User: How does a nanobody hold a surface where exposed backbone and nonpolar patches lie among many acidic side chains? The target is antitermination protein NusB from Cytophagales.

Target sequence: MQPEYEFEAILEAGEDHGGVFVVVPFNVAEVYGTRGRVPVQATFDNYPYQGSIVPIGDGHHALLLLKQIRRAIDKTVGDTVRVTLSRDVTERKMEAPADLAEKLATNPKAAAYFSKLAYTHQREFVRWLEGAKKPETRTRRLEETVELLTQGRKRG

Starting nanobody: EVQVVESGGGLVQPGGSLRLSCAASGFTYPFSNYNIGWYRQAPGNQHERVAIIFSSGGTFYPDSVKGRFTISRDNAKNTGYLQMNSLKSEDTAVYYCATRNTLAGVGSRVYWGQGTQVTVSS

Modelled complex:
Amino acid sequence: MQPEYEFEAILEAGEDHGGVFVVVPFNVAEVYGTRGRVPVQATFDNYPYQGSIVPIGDGHHALLLLKQIRRAIDKTVGDTVRVTLSRDVTERKMEAPADLAEKLATNPKAAAYFSKLAYTHQREFVRWLEGAKKPETRTRRLEETVELLTQGRKRG
Amino acid sequence: EVQVVESGGGLVQPGGSLRLSCAASGFTYPFSNYNIGWYRQAPGNQHERVAIIFSSGGTFYPDSVKGRFTISRDNAKNTGYLQMNSLKSEDTAVYYCATRNTLAGVGSRVYWGQGTQVTVSS
């Protein structure tokens, strides 16, 4: 997969002890059409990151590097990092397995909550359900999934 | 063949002024497509960005220099400038110019100069 952007950036310290960031080199408002936060898929020295770029004024944005990422790539303030970046414009929806889909079709409250969940949380329910090896275990997990969704609760 | 060369550093008294230049050559794309940043480092300190001017013309400064430093560019001369006024001993550092292409879909590198020393001393 080819990223939309690939660039080198310099790790910078935030003035308010707000962590470490890189400046996005292009004007995000001109390119992506918004001055607000933009969801992105990115890498730092090939280490993956999913999150948002945040505005710093006049249509320009920054991308924060979490401590765990900085440790993984062994980089600190002043170092240069290779960044790949793509706008995450696709609203992802997890395809529910047939048995879950049938239960959701007959339980509007659970269906409404499931549809509101972020893709990663939807995937957690589906993975848990699909991880069952025996039919009895799958039936229990399905019942538990519908109950949690009806209560407005995430898996885990 | 890409070259970025800083000049204009030197010794100055507190309260004085200096103007740094960042001359660029050998770029594949027009200089107007590049961001220009000024960074400084004193011994024992981290690199600090003191100014950036984007290809769009927008500028940003940290509070430590805001109101005292002004970044500008002359795209016809492939040159960026940092005007430093009301200099303080805390501004003593090696100053580096960095440039980077901003075009969409084009891989880019950061090109650094070798630095110019600024010393503010009474």

Advisor: It has to cover the nonpolar patches while giving partners to any polar groups it buries. Initially, binder S108 and V110 hydrogen-bond to the target strand carrying E6 and E8, binder Y39 and W112 cover target I10, and binder R49 pairs with target E12. Every structure and binding outcome here is a prediction, with no measurement behind it. Numbering runs sequentially along each chain, without an antibody scheme.

User: Call the best design at each step the baseline. Is the variant with T102->S and G107->S going to bind the target worse than the start?

Advisor: No, it is predicted to bind far better, and both CDR3 replacements enter the baseline. Binder T102 rests against target P25, whereas the smaller serine only grazes P25 and F26. Binder G107 hardly reaches target E6, but S107 hydrogen-bonds to target R82. Binder A104 also settles against target F26 and V31. The loop plausibly seats better, though neither replacement can take the credit alone.

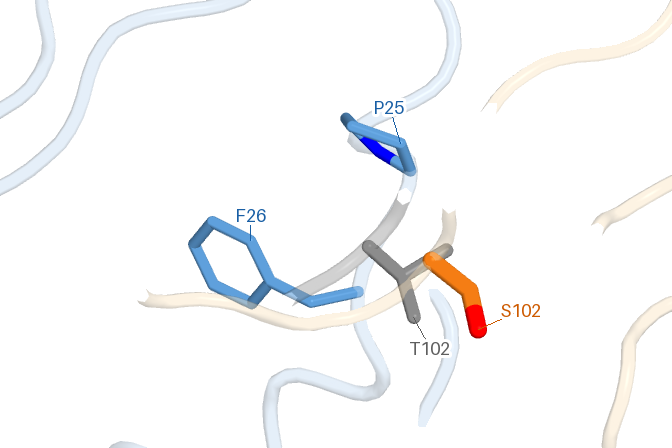
T102->S near target P25 and F26, with the old side chain gray, the new one orange and target residues blue. Only one of the repeated predictions is pictured each time, with dashes for its possible hydrogen bonds; a bond that most other predictions lack is treated as absent in the text.

User: Does A104->W render the binder less effective?

Advisor: Yes, less effective in the prediction, so alanine stays. It touches target Y5, F26 and V31, while tryptophan keeps only F26 and V31. The backbone of binder L103 gains a hydrogen bond to target Y5, but that apparently cannot offset the cost of fitting a bulky ring.

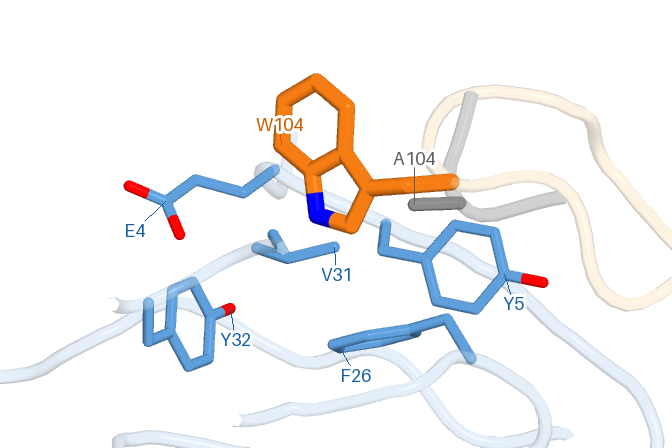
A104->W near target Y5, F26, V31 and Y32.

User: Is binding preserved with F60->M and S102->I?

Advisor: No, predicted binding is reduced, and neither is kept. In CDR2, methionine retains phenylalanine's contacts with target I56 and G57 and adds H60, while isoleucine presses on target P25. Among the losses elsewhere, binder A104 leaves target F26 and binder Y39 loses its hydrogen bond to target E12. Either replacement could be responsible.

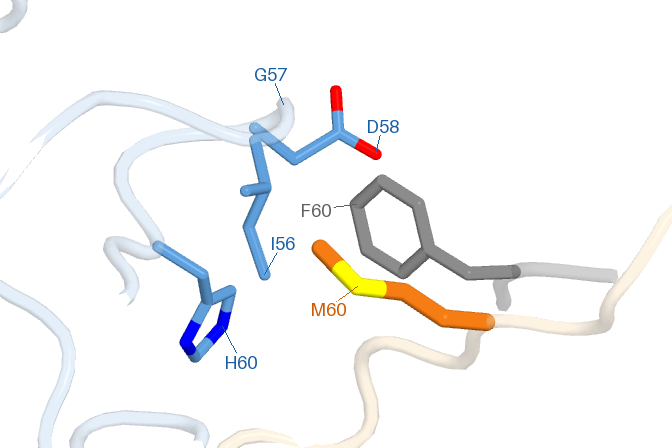
F60->M near target I56, G57 and H60.

User: Is the variant with F54->D and A104->D going to bind worse?

Advisor: Yes, far worse by prediction, and the baseline stands. Binder F54 in CDR2 normally covers target V23 and H60, and binder A104 meets target Y5, F26 and V31. The variant cannot be placed reliably on the target, so its contacts are unknown. Stripping water from carboxylates at these largely nonpolar patches is probably costly.

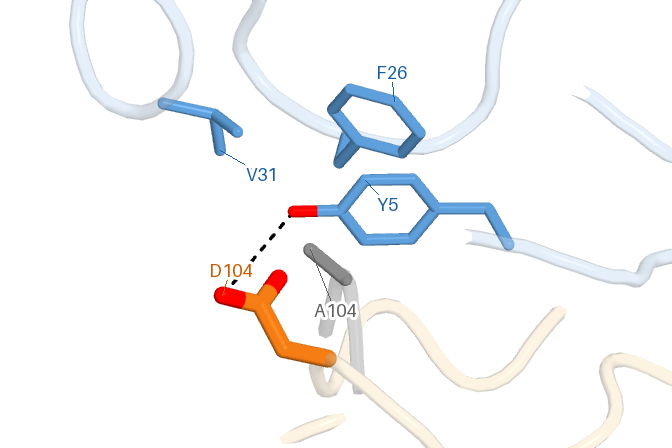
A104->D with target Y5, F26 and V31.

User: Does R109->Y make the binder less effective?

Advisor: No, it is modelled as about equally effective, and R109 stays. Both CDR3 side chains lie against target E8, and tyrosine also reaches target R82. Arginine's positive charge therefore seems dispensable here.

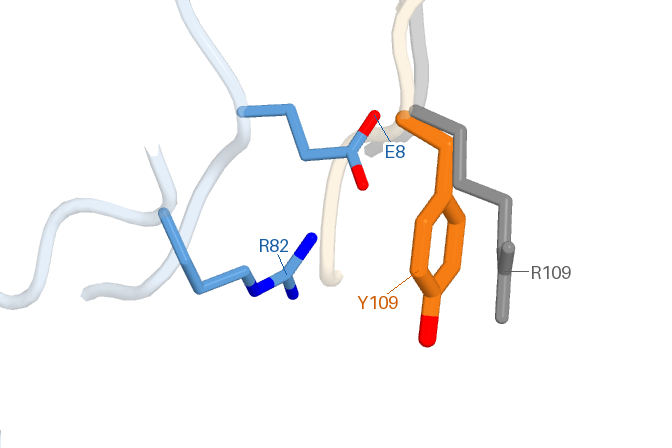
R109->Y near target E8 and R82.

User: Is binding preserved in the F60->T variant?

Advisor: No, it is computed to fall, so F60 remains. The short threonine gives up target I56 and G57 and finds no lasting partner. Binder I52 gains target V23, but binder P62 and A104 lose target E15 and V31, respectively. Position 60 seems to need reach.

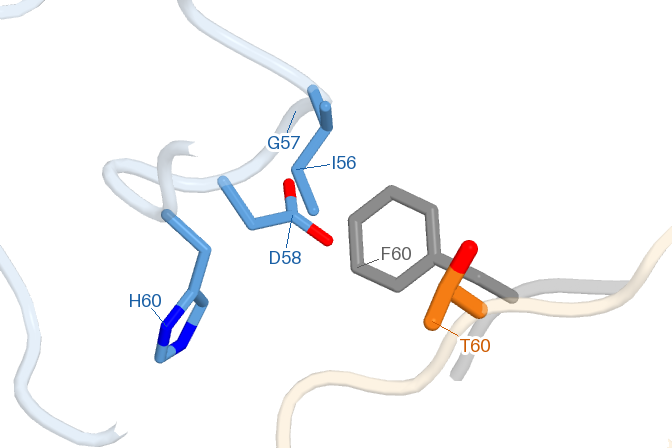
F60->T near target I56, G57 and H60.

User: Is the R100->Q variant going to bind worse?

Advisor: No, it is predicted to bind better, and Q100 joins the baseline. Going into this step, the CDR3 arginine only skims target E8, A9, I10, V23 and P25. Glutamine hydrogen-bonds to the E8 backbone and rests on P25, as arginine does in the starting design. The shorter, neutral amide may suit the altered loop better, even though binder P62 loses contact with target E15.

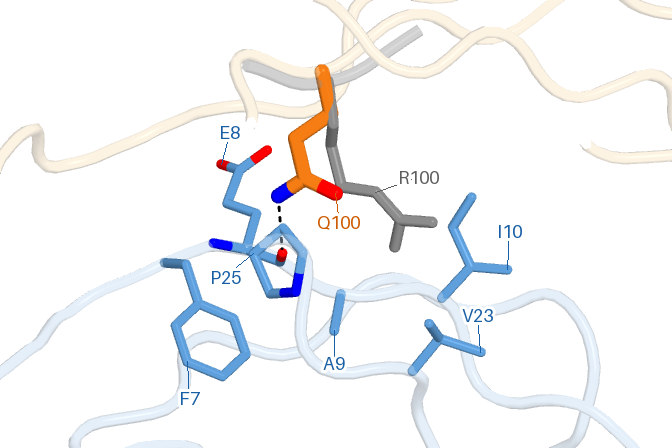
R100->Q near target E8, I10, V23 and P25.

User: Does A104->M render the binder less effective?

Advisor: Yes, modelled binding weakens, and alanine is retained. Methionine meets the same target residues, Y5, F26 and V31, while binder S56 gains a hydrogen bond to target H60 and binder S108 meets target F7. These contacts do not explain the decline.

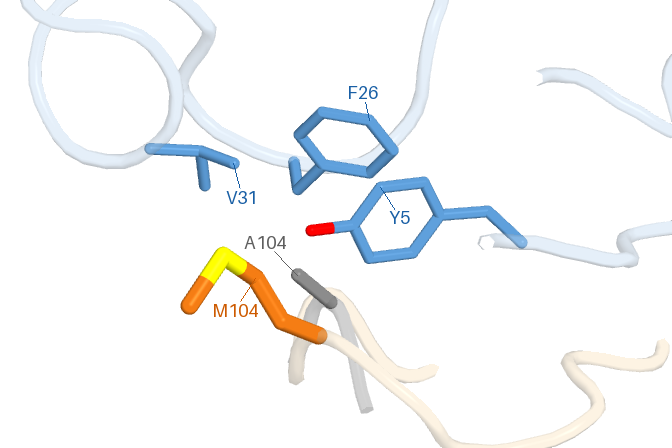
A104->M near target Y5, F26 and V31.

User: Is binding preserved with S102->V?

Advisor: No, it is predicted to drop, so serine stays. Valine leans on target Y5 and P25, where serine only brushes P25 and F26. Despite some gains elsewhere, binder A104 loses target F26 and V31, and binder H47 loses target G78. A branched side chain may prop the loop away from that nonpolar patch.

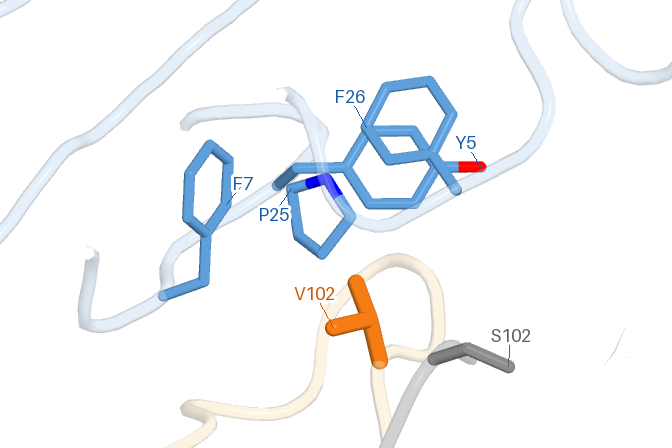
S102->V near target Y5, P25 and F26, with the old binder laid onto the new pose.

User: Is the S56->D variant going to bind worse?

Advisor: No, better according to the prediction, and D56 is carried forward. In CDR2, serine scarcely reaches target H60, whereas aspartate hydrogen-bonds to both N27 and H60 of the target. Those bonds apparently outweigh any repulsion from nearby target E30. Even an acidic surface can offer local donors to a carboxylate.

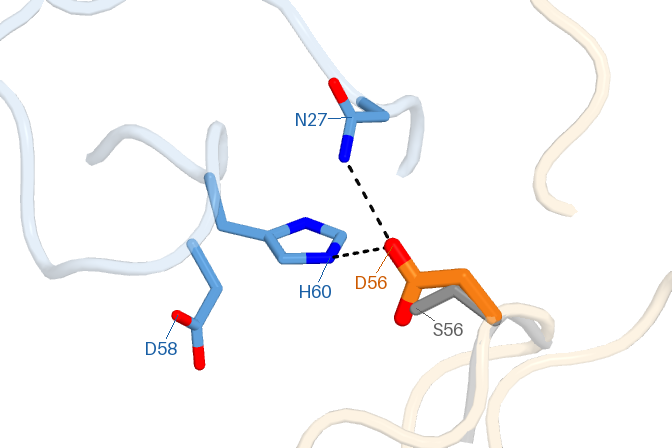
S56->D near target N27, D58 and H60.

User: Does A104->F make this baseline less effective?

Advisor: Yes, it is expected to bind less well, so A104 stays. Phenylalanine keeps target Y5, F26 and V31 and adds Y32. Touching more residues need not mean fitting better: together with tryptophan and methionine, this suggests limited room.

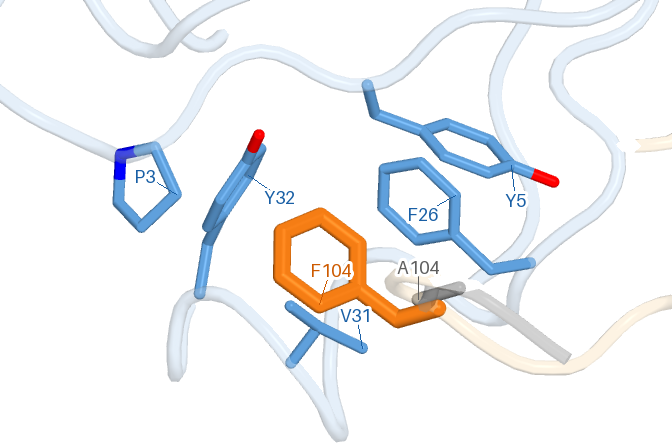
A104->F near target Y5, F26, V31 and Y32.

User: Is binding preserved with S102->T and G105->A?

Advisor: No, computed binding is reduced, and both are dropped. Threonine sits more firmly on target P25 than serine does, alanine loses glycine's faint contact with target Y5, and binder A104 slips off target V31. This resembles the valine step, although losing a flexible CDR3 glycine could also matter.

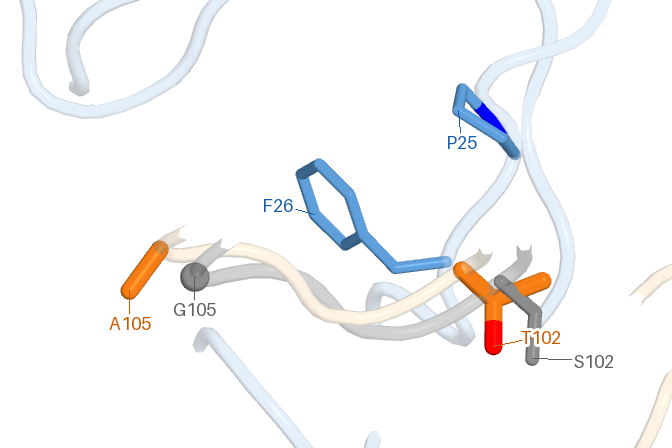
S102->T and G105->A with target P25 and F26.

User: Is the variant with D56->S and Y61->N going to bind worse?

Advisor: Yes, worse in the prediction, leaving the baseline unchanged. Serine forfeits the hydrogen bonds to target N27 and H60, and asparagine, also in CDR2, loses tyrosine's light touch on target E15. Undoing D56 could suffice to explain this, so the effect of N61 is unclear.

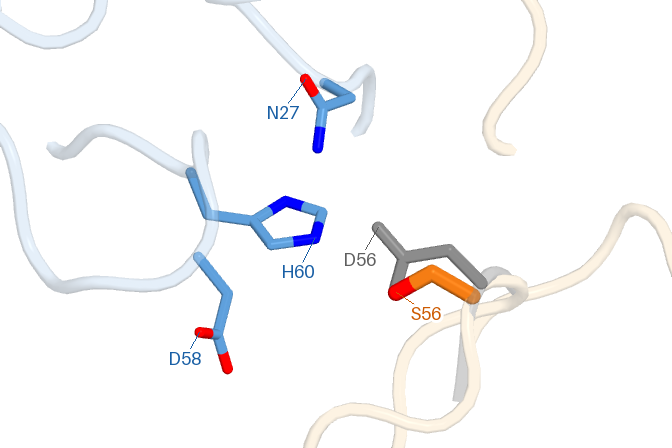
D56->S near target N27, D58 and H60.

User: Does F60->K render the binder less effective?

Advisor: No, it is predicted to be about equally effective, and F60 is kept. Where the ring lies against target I56 and G57, lysine hydrogen-bonds to the I56 backbone, touches G57 and forms a salt bridge with target D58. Polar bonds seem able to stand in for the ring's packing.

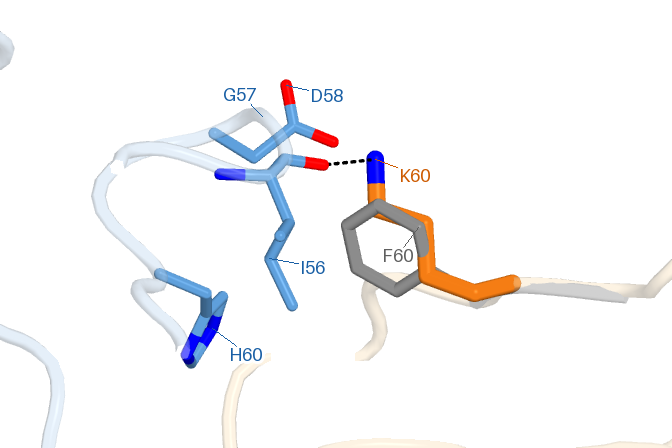
F60->K near target I56, G57 and D58.

User: Is binding preserved with A104->F and S108->A?

Advisor: No, modelled binding declines, and neither is adopted. Phenylalanine again adds target Y32 to alanine's contacts. Binder A108 keeps serine's backbone pairing with target E8, extends it to E6 and touches target F7, but binder S107 loses its bond to target R82. Since F104 is unfavorable alone, A108 cannot be judged separately.

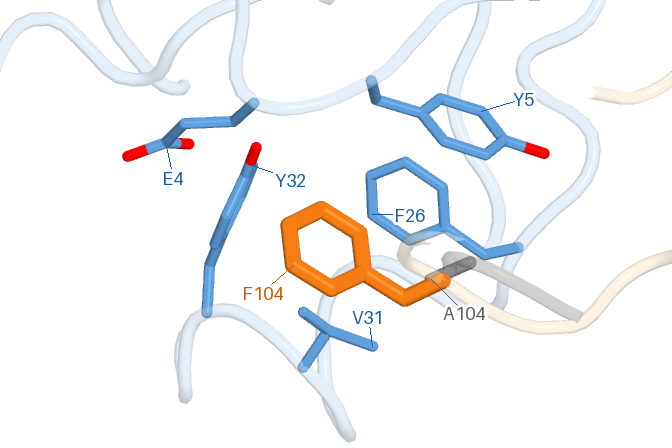
A104->F with target Y5, F26, V31 and Y32.

User: Is the variant with S102->F and S107->R going to bind worse?

Advisor: Yes, it is predicted to bind far worse, so both serines stay. Phenylalanine presses on target P25 and F26, which serine only grazes, while binder A104 loses target F26 and V31. Arginine trades the hydrogen bond to target R82 for a salt bridge with target E6, bringing its positive charge close to R82. Crowding and repulsion may both contribute.

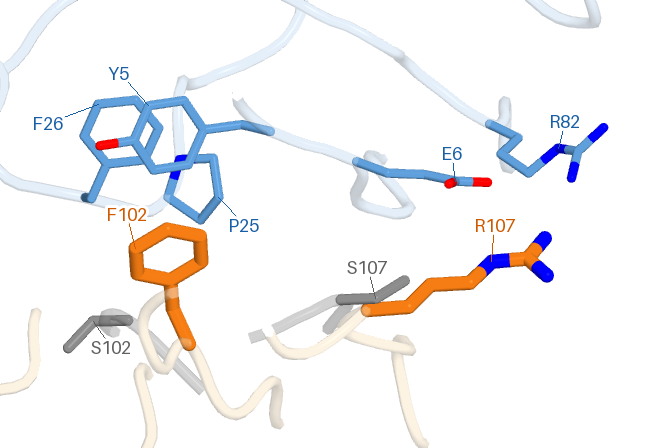
S107->R and S102->F near target E6, P25, F26 and R82.

User: Does N35->D make the binder less effective?

Advisor: Yes, far less effective by prediction, and N35 stays. This CDR1 asparagine hydrogen-bonds to the backbone of target P25, which aspartate merely brushes. Proline's backbone offers only a carbonyl acceptor, so the likely cause is exchanging an amide donor for a charged group that cannot donate.

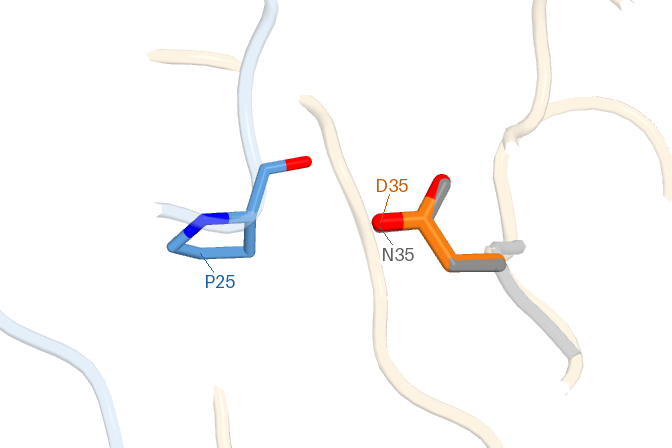
N35->D near target P25.

User: Is binding preserved with D56->H and R109->Y?

Advisor: No, it is expected to weaken, and the baseline holds. Histidine only skims target N27 and H60, losing aspartate's hydrogen bonds. Tyrosine keeps target E8 and adds R82, while binder A104 loses target V31. Because Y109 alone is about neutral on an earlier baseline, histidine is the likelier cause.

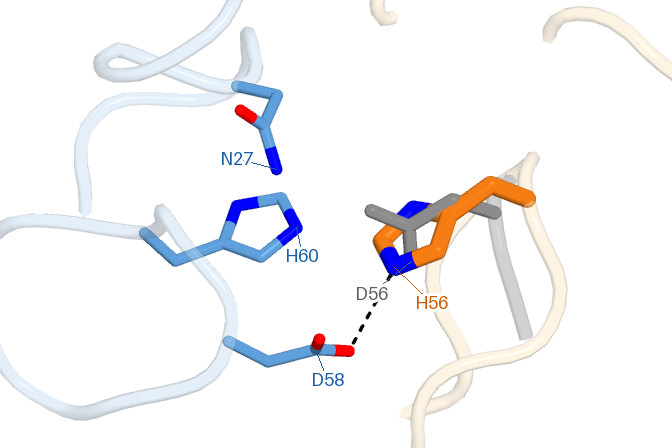
D56->H near target N27, D58 and H60.

User: Which design comes out best overall?

Advisor: The one carrying T102->S, G107->S, R100->Q and S56->D. It is predicted to bind far better than the start, with a confidently modelled interface.

Its sequence: EVQVVESGGGLVQPGGSLRLSCAASGFTYPFSNYNIGWYRQAPGNQHERVAIIFSDGGTFYPDSVKGRFTISRDNAKNTGYLQMNSLKSEDTAVYYCATQNSLAGVSSRVYWGQGTQVTVSS

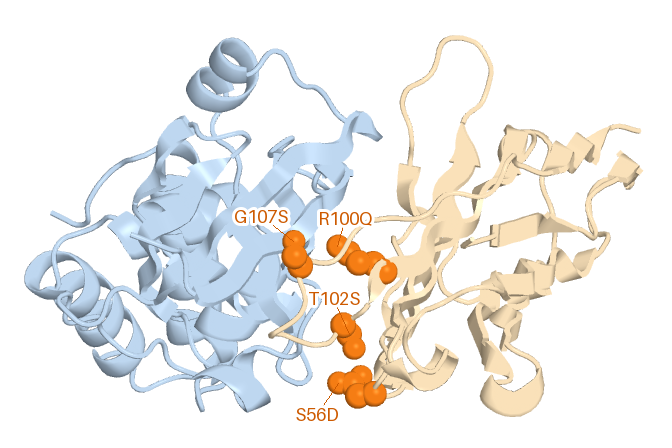
The whole final complex, with the target pale blue, the binder pale orange and side chains that differ from the start as orange spheres.

User: What does this target want from a binder?

Advisor: The predictions favor well-matched hydrogen bonds: amides at binder 35 and 100 for the backbone of target P25 and E8, and aspartate at binder 56 for target N27 and H60. In CDR3 they favor small residues, with serine at 102, alanine at 104 against target Y5, F26 and V31, and serine at 107 facing target R82, though that serine is never tested alone. Binder 60 accepts phenylalanine or lysine, and binder 109 arginine or tyrosine.

The modelled interface also rests on binder F54 against target V23 and H60, the backbone of binder S108 and V110 along target E8, binder Y39 and W112 over target I10, and the salt bridge from binder R49 to target E12. On the binder, the predictions argue against bulk at 104, branched or large residues at 102, a short side chain at 60, aspartate at 35, and aspartates at 54 and 104 together.